Client: The target is a Fic domain protein of the KPN_03553 type from Pseudomonas viridiflava, possibly just one domain of it.

Target sequence: MRGAIKAYEALAQYQAHSMDSLLDAHKKMTEEILPDAGHFRRGGVGIHKGDEVVHVAPQADRVQVLMTDLLHWLEHTEDHSLILSCVFHYEFEFIHPFSDGNGRMGRLWQTLILGQWREIFYSLPIENTIKNNQKNYLLPALKQAGYRYEPSRQP

Starting nanobody: QVQLAETGGGLVQPGGARTLSCAASESSISDYAIGWYRQAPGKPRELVAEISRYSEANYGDSLKGRFTISRDNAANTVNLQMNNLAPEDTALYYCNAIRSFLRSFSDYWGQGTQVTVSS

Here is the predicted structure of the unmutated complex.
Amino acid sequence: MRGAIKAYEALAQYQAHSMDSLLDAHKKMTEEILPDAGHFRRGGVGIHKGDEVVHVAPQADRVQVLMTDLLHWLEHTEDHSLILSCVFHYEFEFIHPFSDGNGRMGRLWQTLILGQWREIFYSLPIENTIKNNQKNYLLPALKQAGYRYEPSRQP
Amino acid sequence: QVQLAETGGGLVQPGGARTLSCAASESSISDYAIGWYRQAPGKPRELVAEISRYSEANYGDSLKGRFTISRDNAANTVNLQMNNLAPEDTALYYCNAIRSFLRSFSDYWGQGTQVTVSS
């Protein structure tokens, strides 16, 4: 997995709020397997849970502006890096900006955001823990950002 | 709910200029990214220009330098200045307001305004 190693080795050079950093990391991670490495997707994508499509991502022509807004939010929001990392990861998964590699890119960027707070996070294998506890991280992040979270509704 | 109305379309001579305006009602555009898109008959819709909630602008590949997008949140409008127009710029131009943040997704379109560049 040389692409992922290249991207992780470049983390010290990246800025979490930089579009150029995001695209370069995707390029390094996927350039040996994807013809559109380092570029946002041009087609639609579905997001799956097992065999079910649980989310249809925004149309491709909306990706650029949505990512621009997300990265600007990340740059200018004064909040704890843990909150920022969880909110960013949630929004990144929703937008699903690349044709492939979104999971690995999302985890890499969480590592980058958390590493800005504590350097040790660059070395910790935190991706599976965050993925497994998304509800516990995401719900507090929604409250911190000023959104009212409505309780789950049972039919 | 945001309602969008485009104005400023019409017939223009090659080399000419035109400003399109997108006026929003019912809600402020301050929380929205705004985009101008165009569609000529028989062609797919394409991005012309977009401006983020934070006034950062991006342009379609061949349009940078000729077109300028700006927003005025106090006037609740977004403008597209188009310069050096050519027949290939003939299209129906749409304004769009989009917001996606923390489970709040909204995507609103105007009816479009026709720009026709005579040959």
């Amino acid at each position: 997995m040389r692409g992922a190693i290249k991207a992780y080795e470049a983390l010290a050079q990246y800025q979490a709020h930089s579009m150029d950093s995001l695209l370069d990391a995707h390029k390094k991670m996927t350039e040996e397997i994807l013809p559109d490495a380092g570029h946002f997707r041009r087609g639609g994508v579905g997001i799956h849970k097992g065999d079910e499509v649980v989310h249809v991502a925004p149309q491709a022509d909306r990706v650029q502006v949505l990512m621009t807004d997300l990265l600007h939010w990340l740059e200018h929001t004064e909040d704890h890096s843990l909150i920022l990392s969880c909110v960013f990861h949630y929004e990144f998964e929703f937008i699903h900006p690349f044709s492939d590699g979104n999971g690995r890119m999302g985890r890499l960027w969480q590592t980058l955001i958390l590493g800005q707070w504590r350097e040790i996070f660059y070395s910790l294998p935190i991706e599976n823990t965050i993925k497994n506890n998304q509800k516990n991280y995401l719900l507090p992040a929604l409250k911190q950002a000023g959104y009212r979270y409505e309780p789950s509704r049972q039919p | 709910q945001v309602q969008l109305a485009e104005t400023g379309g019409g017939l223009v001579q090659p080399g000419g200029a035109r400003t399109l305006s997108c006026a929003a009602s019912e809600s402020s555009i301050s929380d929205y990214a705004i985009g101008w898109y165009r569609q000529a008959p028989g062609k797919p819709r394409e991005l012309v220009a977009e401006i983020s909630r934070y006034s950062e602008a991006n342009y379609g590949d061949s349009l940078k330098g000729r077109f300028t997008i700006s927003r005025d949140n106090a006037a609740n409008t977004v403008n597209l200045q188009m310069n050096n127009l050519a027949p290939e710029d003939t299209a129906l131009y749409y304004c769009n307001a989009i917001r996606s943040f923390l489970r709040s997704f909204s995507d609103y379109w105007g009816q479009g305004t026709q720009v026709t560049v005579s040959s």

Where is the site?

Consultant: It is mostly helical. The binder's framework meets target Q59, D61 and R62, its CDR2 loop follows the target helix from Q64 to H72, and its CDR3 loop reaches target Y90, E91 and F94. All structures and binding effects here are predictions rather than measurements, and may be mistaken.

Client: Take each step as mutating the parent, meaning the best binder so far. What does F105L do?

Consultant: The predicted effect is positive, so this becomes the parent. Leucine rests against target P58 and F94, as phenylalanine did. Nearby, binder S100 trades its contact with target F94 for a hydrogen bond to E91, and binder R103 gains hydrogen bonds to target Y90 and E91, although binder F101 leaves target W73 and V87. The smaller hydrophobic side chain may let the loop settle into better hydrogen bonding.

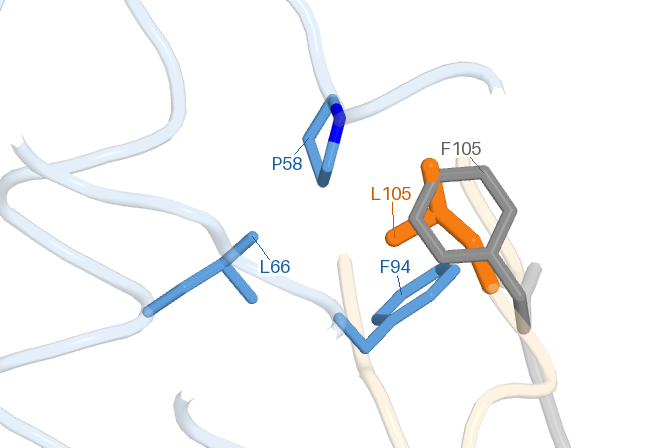
F105L is shown with the old side chain gray, the new one orange, and target P58, L66 and F94 blue. Only one of the repeated predictions is pictured each time, with dashes for its possible hydrogen bonds; some don't hold up in repeat predictions, and the text doesn't count them.

Client: How about N96Q+F101R+L105K?

Consultant: It ranks far lower, and the parent stays. In the parent, N96 hydrogen-bonds to target R62, F101 lies against target Y147 and R148, and L105 covers target P58 and F94. The mutant cannot be placed reliably, so its contacts are unknown. Putting charges at two hydrophobic positions is a plausible cause, but no single mutation can be blamed.

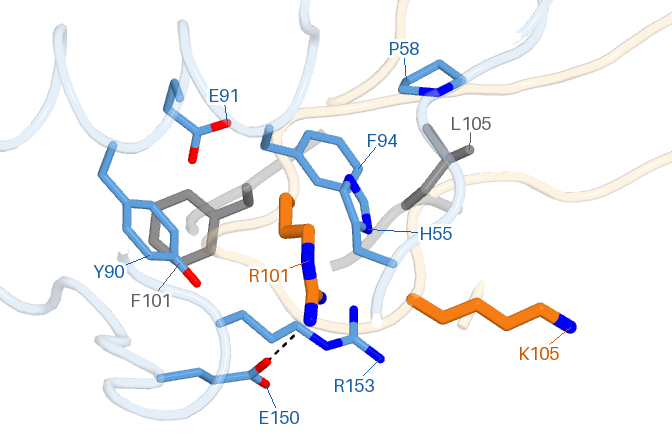
F101R and L105K are shown with target H55, P58, Y90, E91, F94, E150 and R153.

Client: And E56Y?

Consultant: The ranking is essentially unchanged, so E56 remains. Glutamate and tyrosine both lean on target H72, and the ring finds no new partner.

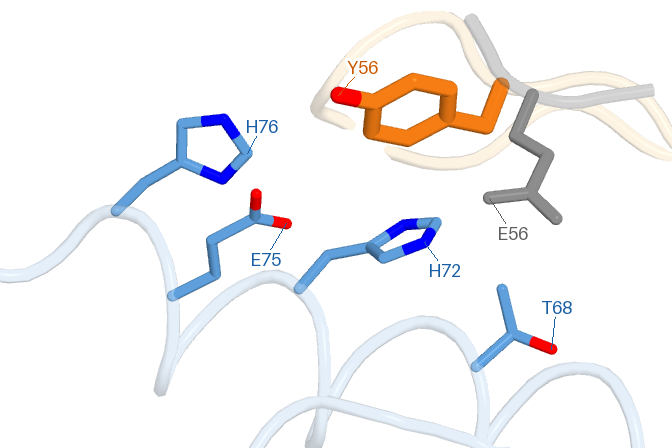
E56Y appears with target T68, H72, E75 and H76.

Client: What happens with S100Y?

Consultant: The predicted effect is negative, and the mutation is dropped. Tyrosine keeps serine's hydrogen bond to target E91 and adds packing against L66, E91, F94 and I95. However, binder Y37 and N96 lose their hydrogen bonds to target R62, binder R103 loses its bond to target Y90, and binder E56 approaches the similarly charged target E75. Making room for the ring appears to disturb the wider interface.

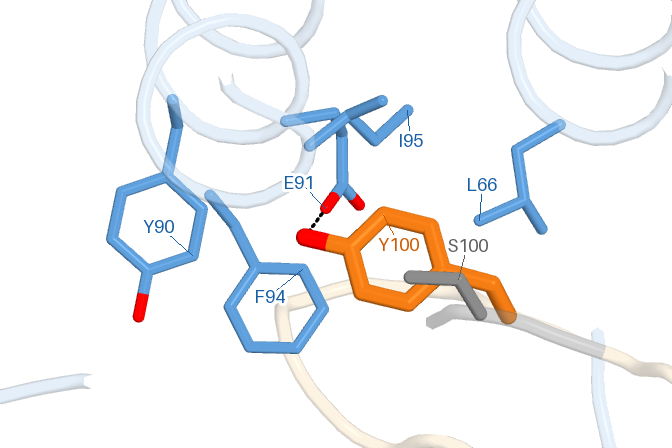
S100Y is drawn among target L66, Y90, E91, F94 and I95.

Client: Where does S52K rank?

Consultant: Lower than the parent, which keeps S52. This CDR2 serine only grazes target T68, D69 and H72, whereas lysine presses against T68. That contact alone does not explain the decline, though space beside the helix may be limited.

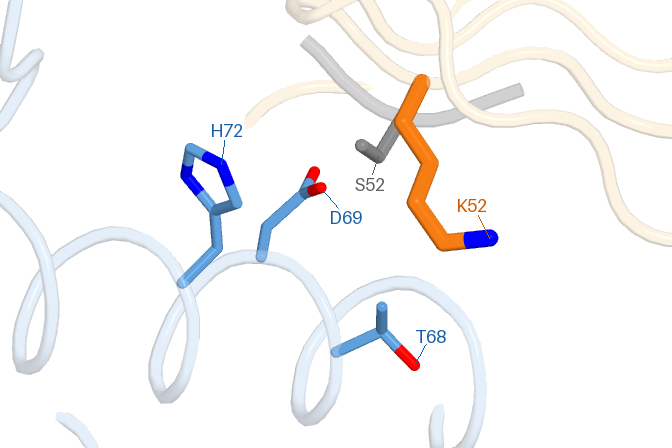
S52K is shown beside target T68, D69 and H72.

Client: What about E50Y+I98D+F101W?

Consultant: That combination ranks lower and is set aside. Y50 retains the glutamate's contact with target V65 and adds T68. D98 forms a salt bridge with target R62, replacing isoleucine's packing against R62 and L66. Where F101 touched target Y147 and R148, tryptophan spreads across a patch including L70, W73, V87 and E91. The binder also shifts, and its S100 loses the hydrogen bond to target E91. These losses may outweigh the gains, but the mutations' effects cannot be separated.

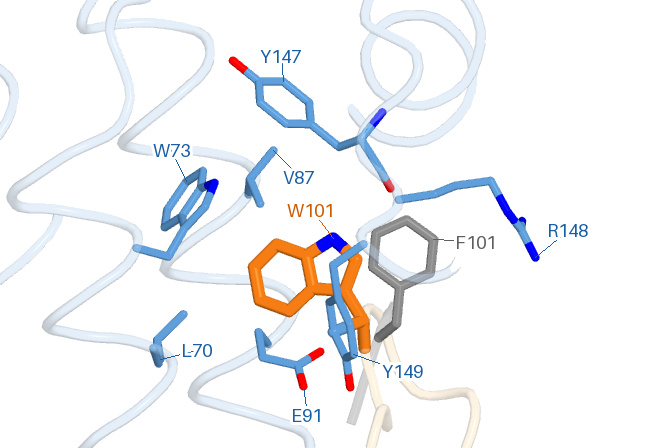
F101W appears with target L70, W73, V87, E91, Y147, R148 and Y149.

Client: How does E56T fare?

Consultant: It comes out about level, and the parent stands. Threonine touches target H72 just as glutamate and tyrosine do, suggesting that this contact depends little on charge or size.

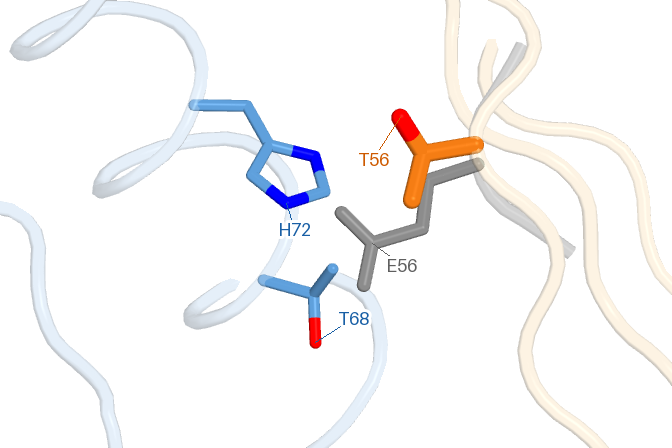
E56T is drawn with target T68 and H72.

Client: What does R53W change?

Consultant: The predicted effect is neutral, so it is not adopted. Arginine lies against target D69 and hydrogen-bonds to it through the binder backbone. Tryptophan keeps the packing but loses that bond, while reaching target W73, Y149 and P151 and hydrogen-bonding to Y149. The gains and the loss may roughly cancel.

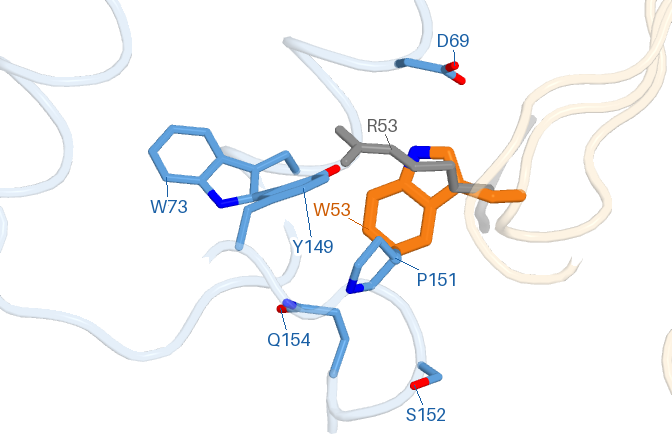
R53W is shown with target D69, W73, Y149, P151, S152 and Q154.

Client: And the step S104R?

Consultant: It ranks higher and joins F105L in the parent. Neither serine nor arginine makes a lasting target contact from this CDR3 position. Elsewhere, binder E50 gains a hydrogen bond to the backbone of target V65, and binder N58 meets target Q64. An indirect effect on loop shape or charge is possible, but the contacts offer no direct explanation.

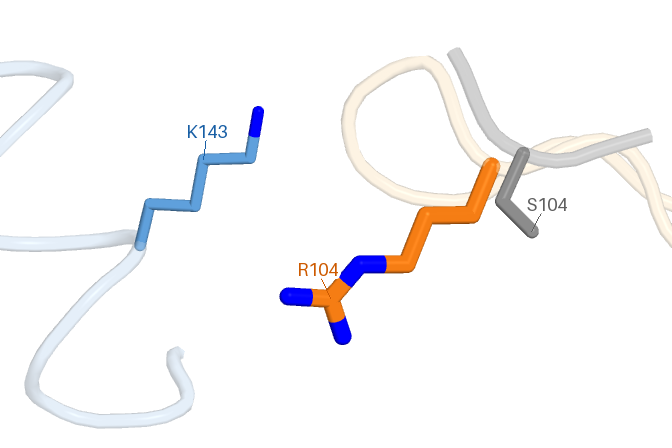
S104R appears with target K143.

Client: What comes of R103G?

Consultant: There is no appreciable change in rank, and the parent is retained. Arginine lies along target Y90 and F94, forms a salt bridge with E93, and makes backbone-mediated hydrogen bonds with Y90 and E91. Glycine merely brushes that patch, and binder E50 and N58 also lose touch with target Q64. The arginine seems to contribute less than its contacts suggest, perhaps because holding a long, flexible side chain in place has a cost.

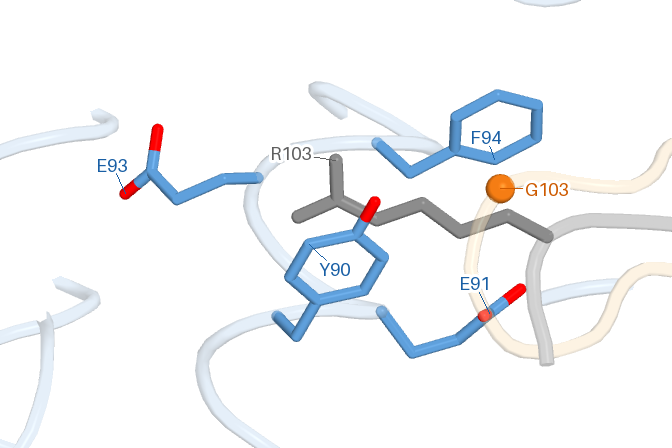
R103G is drawn with target Y90, E91, E93 and F94.

Client: How does R53Y compare with the parent?

Consultant: Its predicted effect is negative, so R53 stays. Tyrosine still touches target D69 and adds packing and a hydrogen bond to H72, but the backbone bond to D69 disappears. Tryptophan lost that bond without a penalty, so the likelier cause lies elsewhere: binder A33, Y37 and E50 lose their packing against target V65, D61 and Q64, respectively.

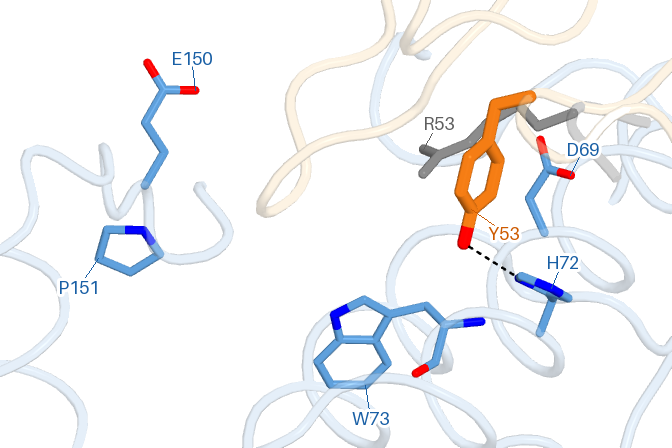
R53Y is shown with target D69, H72, W73, E150 and P151.

Client: What is the prediction for S52T?

Consultant: It ranks lower and is not kept. Serine now sits against target T68, and threonine extends that contact to H72. Binder R53 and Y54 gain contacts too, yet binder A33, Y37 and E50 lose the same packing as with R53Y. Since lysine also ranks lower here, extra bulk may unsettle how CDR2 sits on the helix.

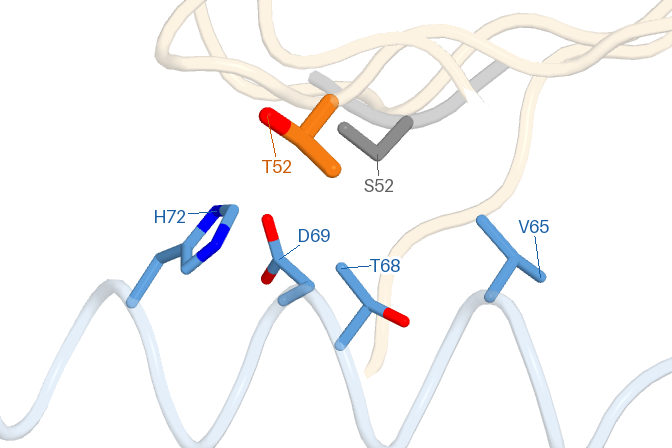
S52T appears beside target V65, T68, D69 and H72.

Client: And R99K?

Consultant: The two designs rank about equally, leaving the parent in place. Arginine's salt bridge to target E150 is lost, and lysine only skims target L66. That bridge apparently matters little, as is common for charge pairs exposed to water.

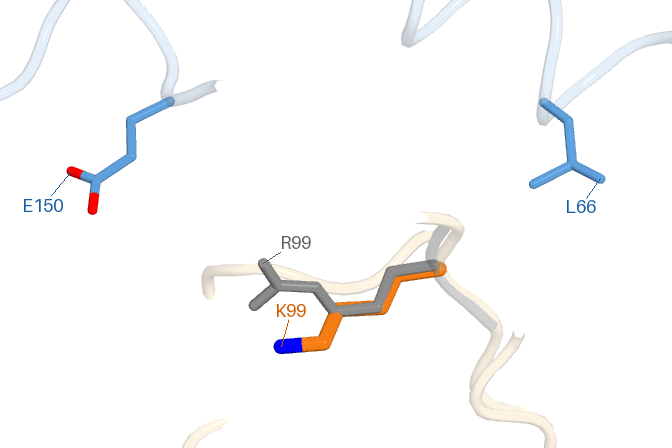
R99K is drawn with target L66 and E150.

Client: What does D31L+R53L+R103Y do?

Consultant: The predicted effect is strongly negative, and none of these is carried forward. In CDR1, L31 removes a negative charge near target E150 and scarcely reaches P155. L53 preserves arginine's packing and backbone bond with target D69. Y103 remains against target Y90 and F94 but gives up arginine's hydrogen bonds and salt bridge. Binder E50 also loses its bond to target V65, and binder L102 leaves target Y90. Because R103G sheds the same polar contacts harmlessly, their loss alone is unlikely to explain the fall, and the cause remains unresolved.

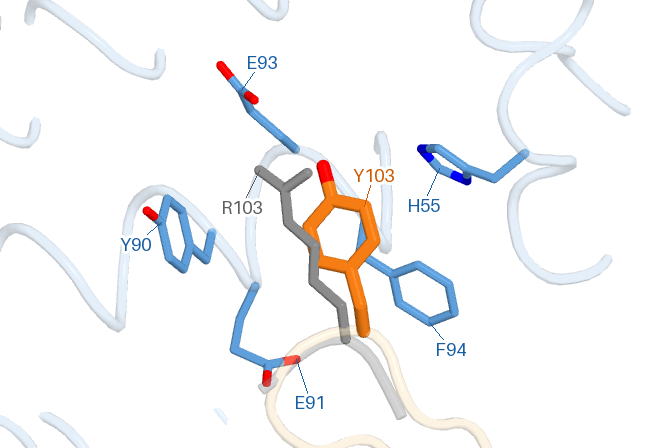
R103Y is shown with target H55, Y90, E91, E93 and F94.

Client: How about Y54R+S100T+R103G?

Consultant: This step ranks higher and becomes the parent. R54 keeps tyrosine's contact with target H72 but releases D69 and P151. T100 preserves serine's hydrogen bond to target E91 while adding packing against L66 and F94. G103 again gives up arginine's contacts around target Y90. The binder shifts: its Y37 hydrogen-bonds to target D61, its L47 touches the same residue, and its E50 trades the bond to target V65 for a salt bridge with R62. Threonine's hydroxyl and methyl plausibly suit this mixed surface, and glycine may let the loop adjust. Still, R103G alone is neutral and the others are not isolated, so the credit belongs to the combination.

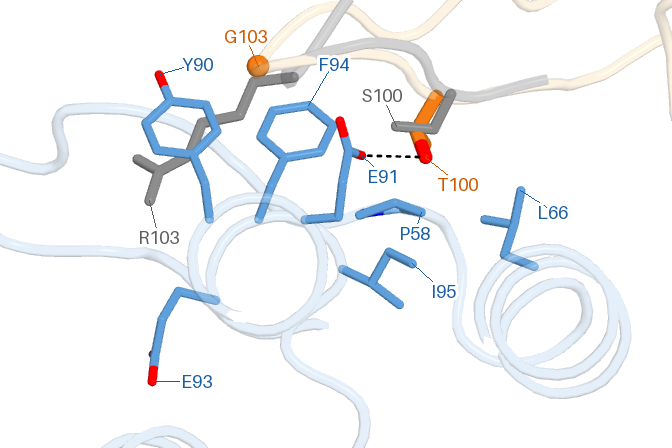
S100T and R103G appear with target P58, L66, Y90, E91, E93, F94 and I95.

Client: Which design is best overall?

Consultant: The one carrying Y54R+S100T+R103G+S104R+F105L. It ranks far higher than the start, with moderate confidence in its predicted interface.

Final sequence: QVQLAETGGGLVQPGGARTLSCAASESSISDYAIGWYRQAPGKPRELVAEISRRSEANYGDSLKGRFTISRDNAANTVNLQMNNLAPEDTALYYCNAIRTFLGRLSDYWGQGTQVTVSS

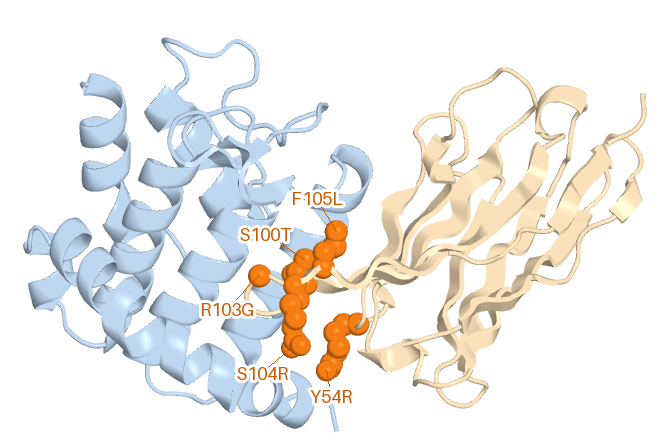
The whole final complex has the target pale blue, the binder pale orange, and side chains that differ from the start as orange spheres.

Client: What does this target want from a binder?

Consultant: The predictions favor polar partners for target Q59, D61 and R62, supplied by binder Y37, R45, E50 and N96. Alongside them is hydrophobic packing: binder A33 on target V65, binder I98 on target L66, and binder L102 and L105 on target Y90 and F94, respectively. Leucine is preferred to phenylalanine at 105, though most of these positions are not varied alone.

They also favor a small hydroxyl side chain at binder 100 to bond with target E91, serine at binder 52 beside target T68, and arginine at binder 104, for unclear reasons. Binder 53 accepts arginine or tryptophan against target D69, while binder 56 is permissive, 99 tolerates lysine, and 103 needs no side chain.

On the binder, the predictions discourage enlarging 52, placing tyrosine at 53 or 100 and, more tentatively, putting charges at the hydrophobic positions 98, 101 and 105. Extra local contacts tend not to pay when they loosen the modelled hold on the target helix from D61 to V65.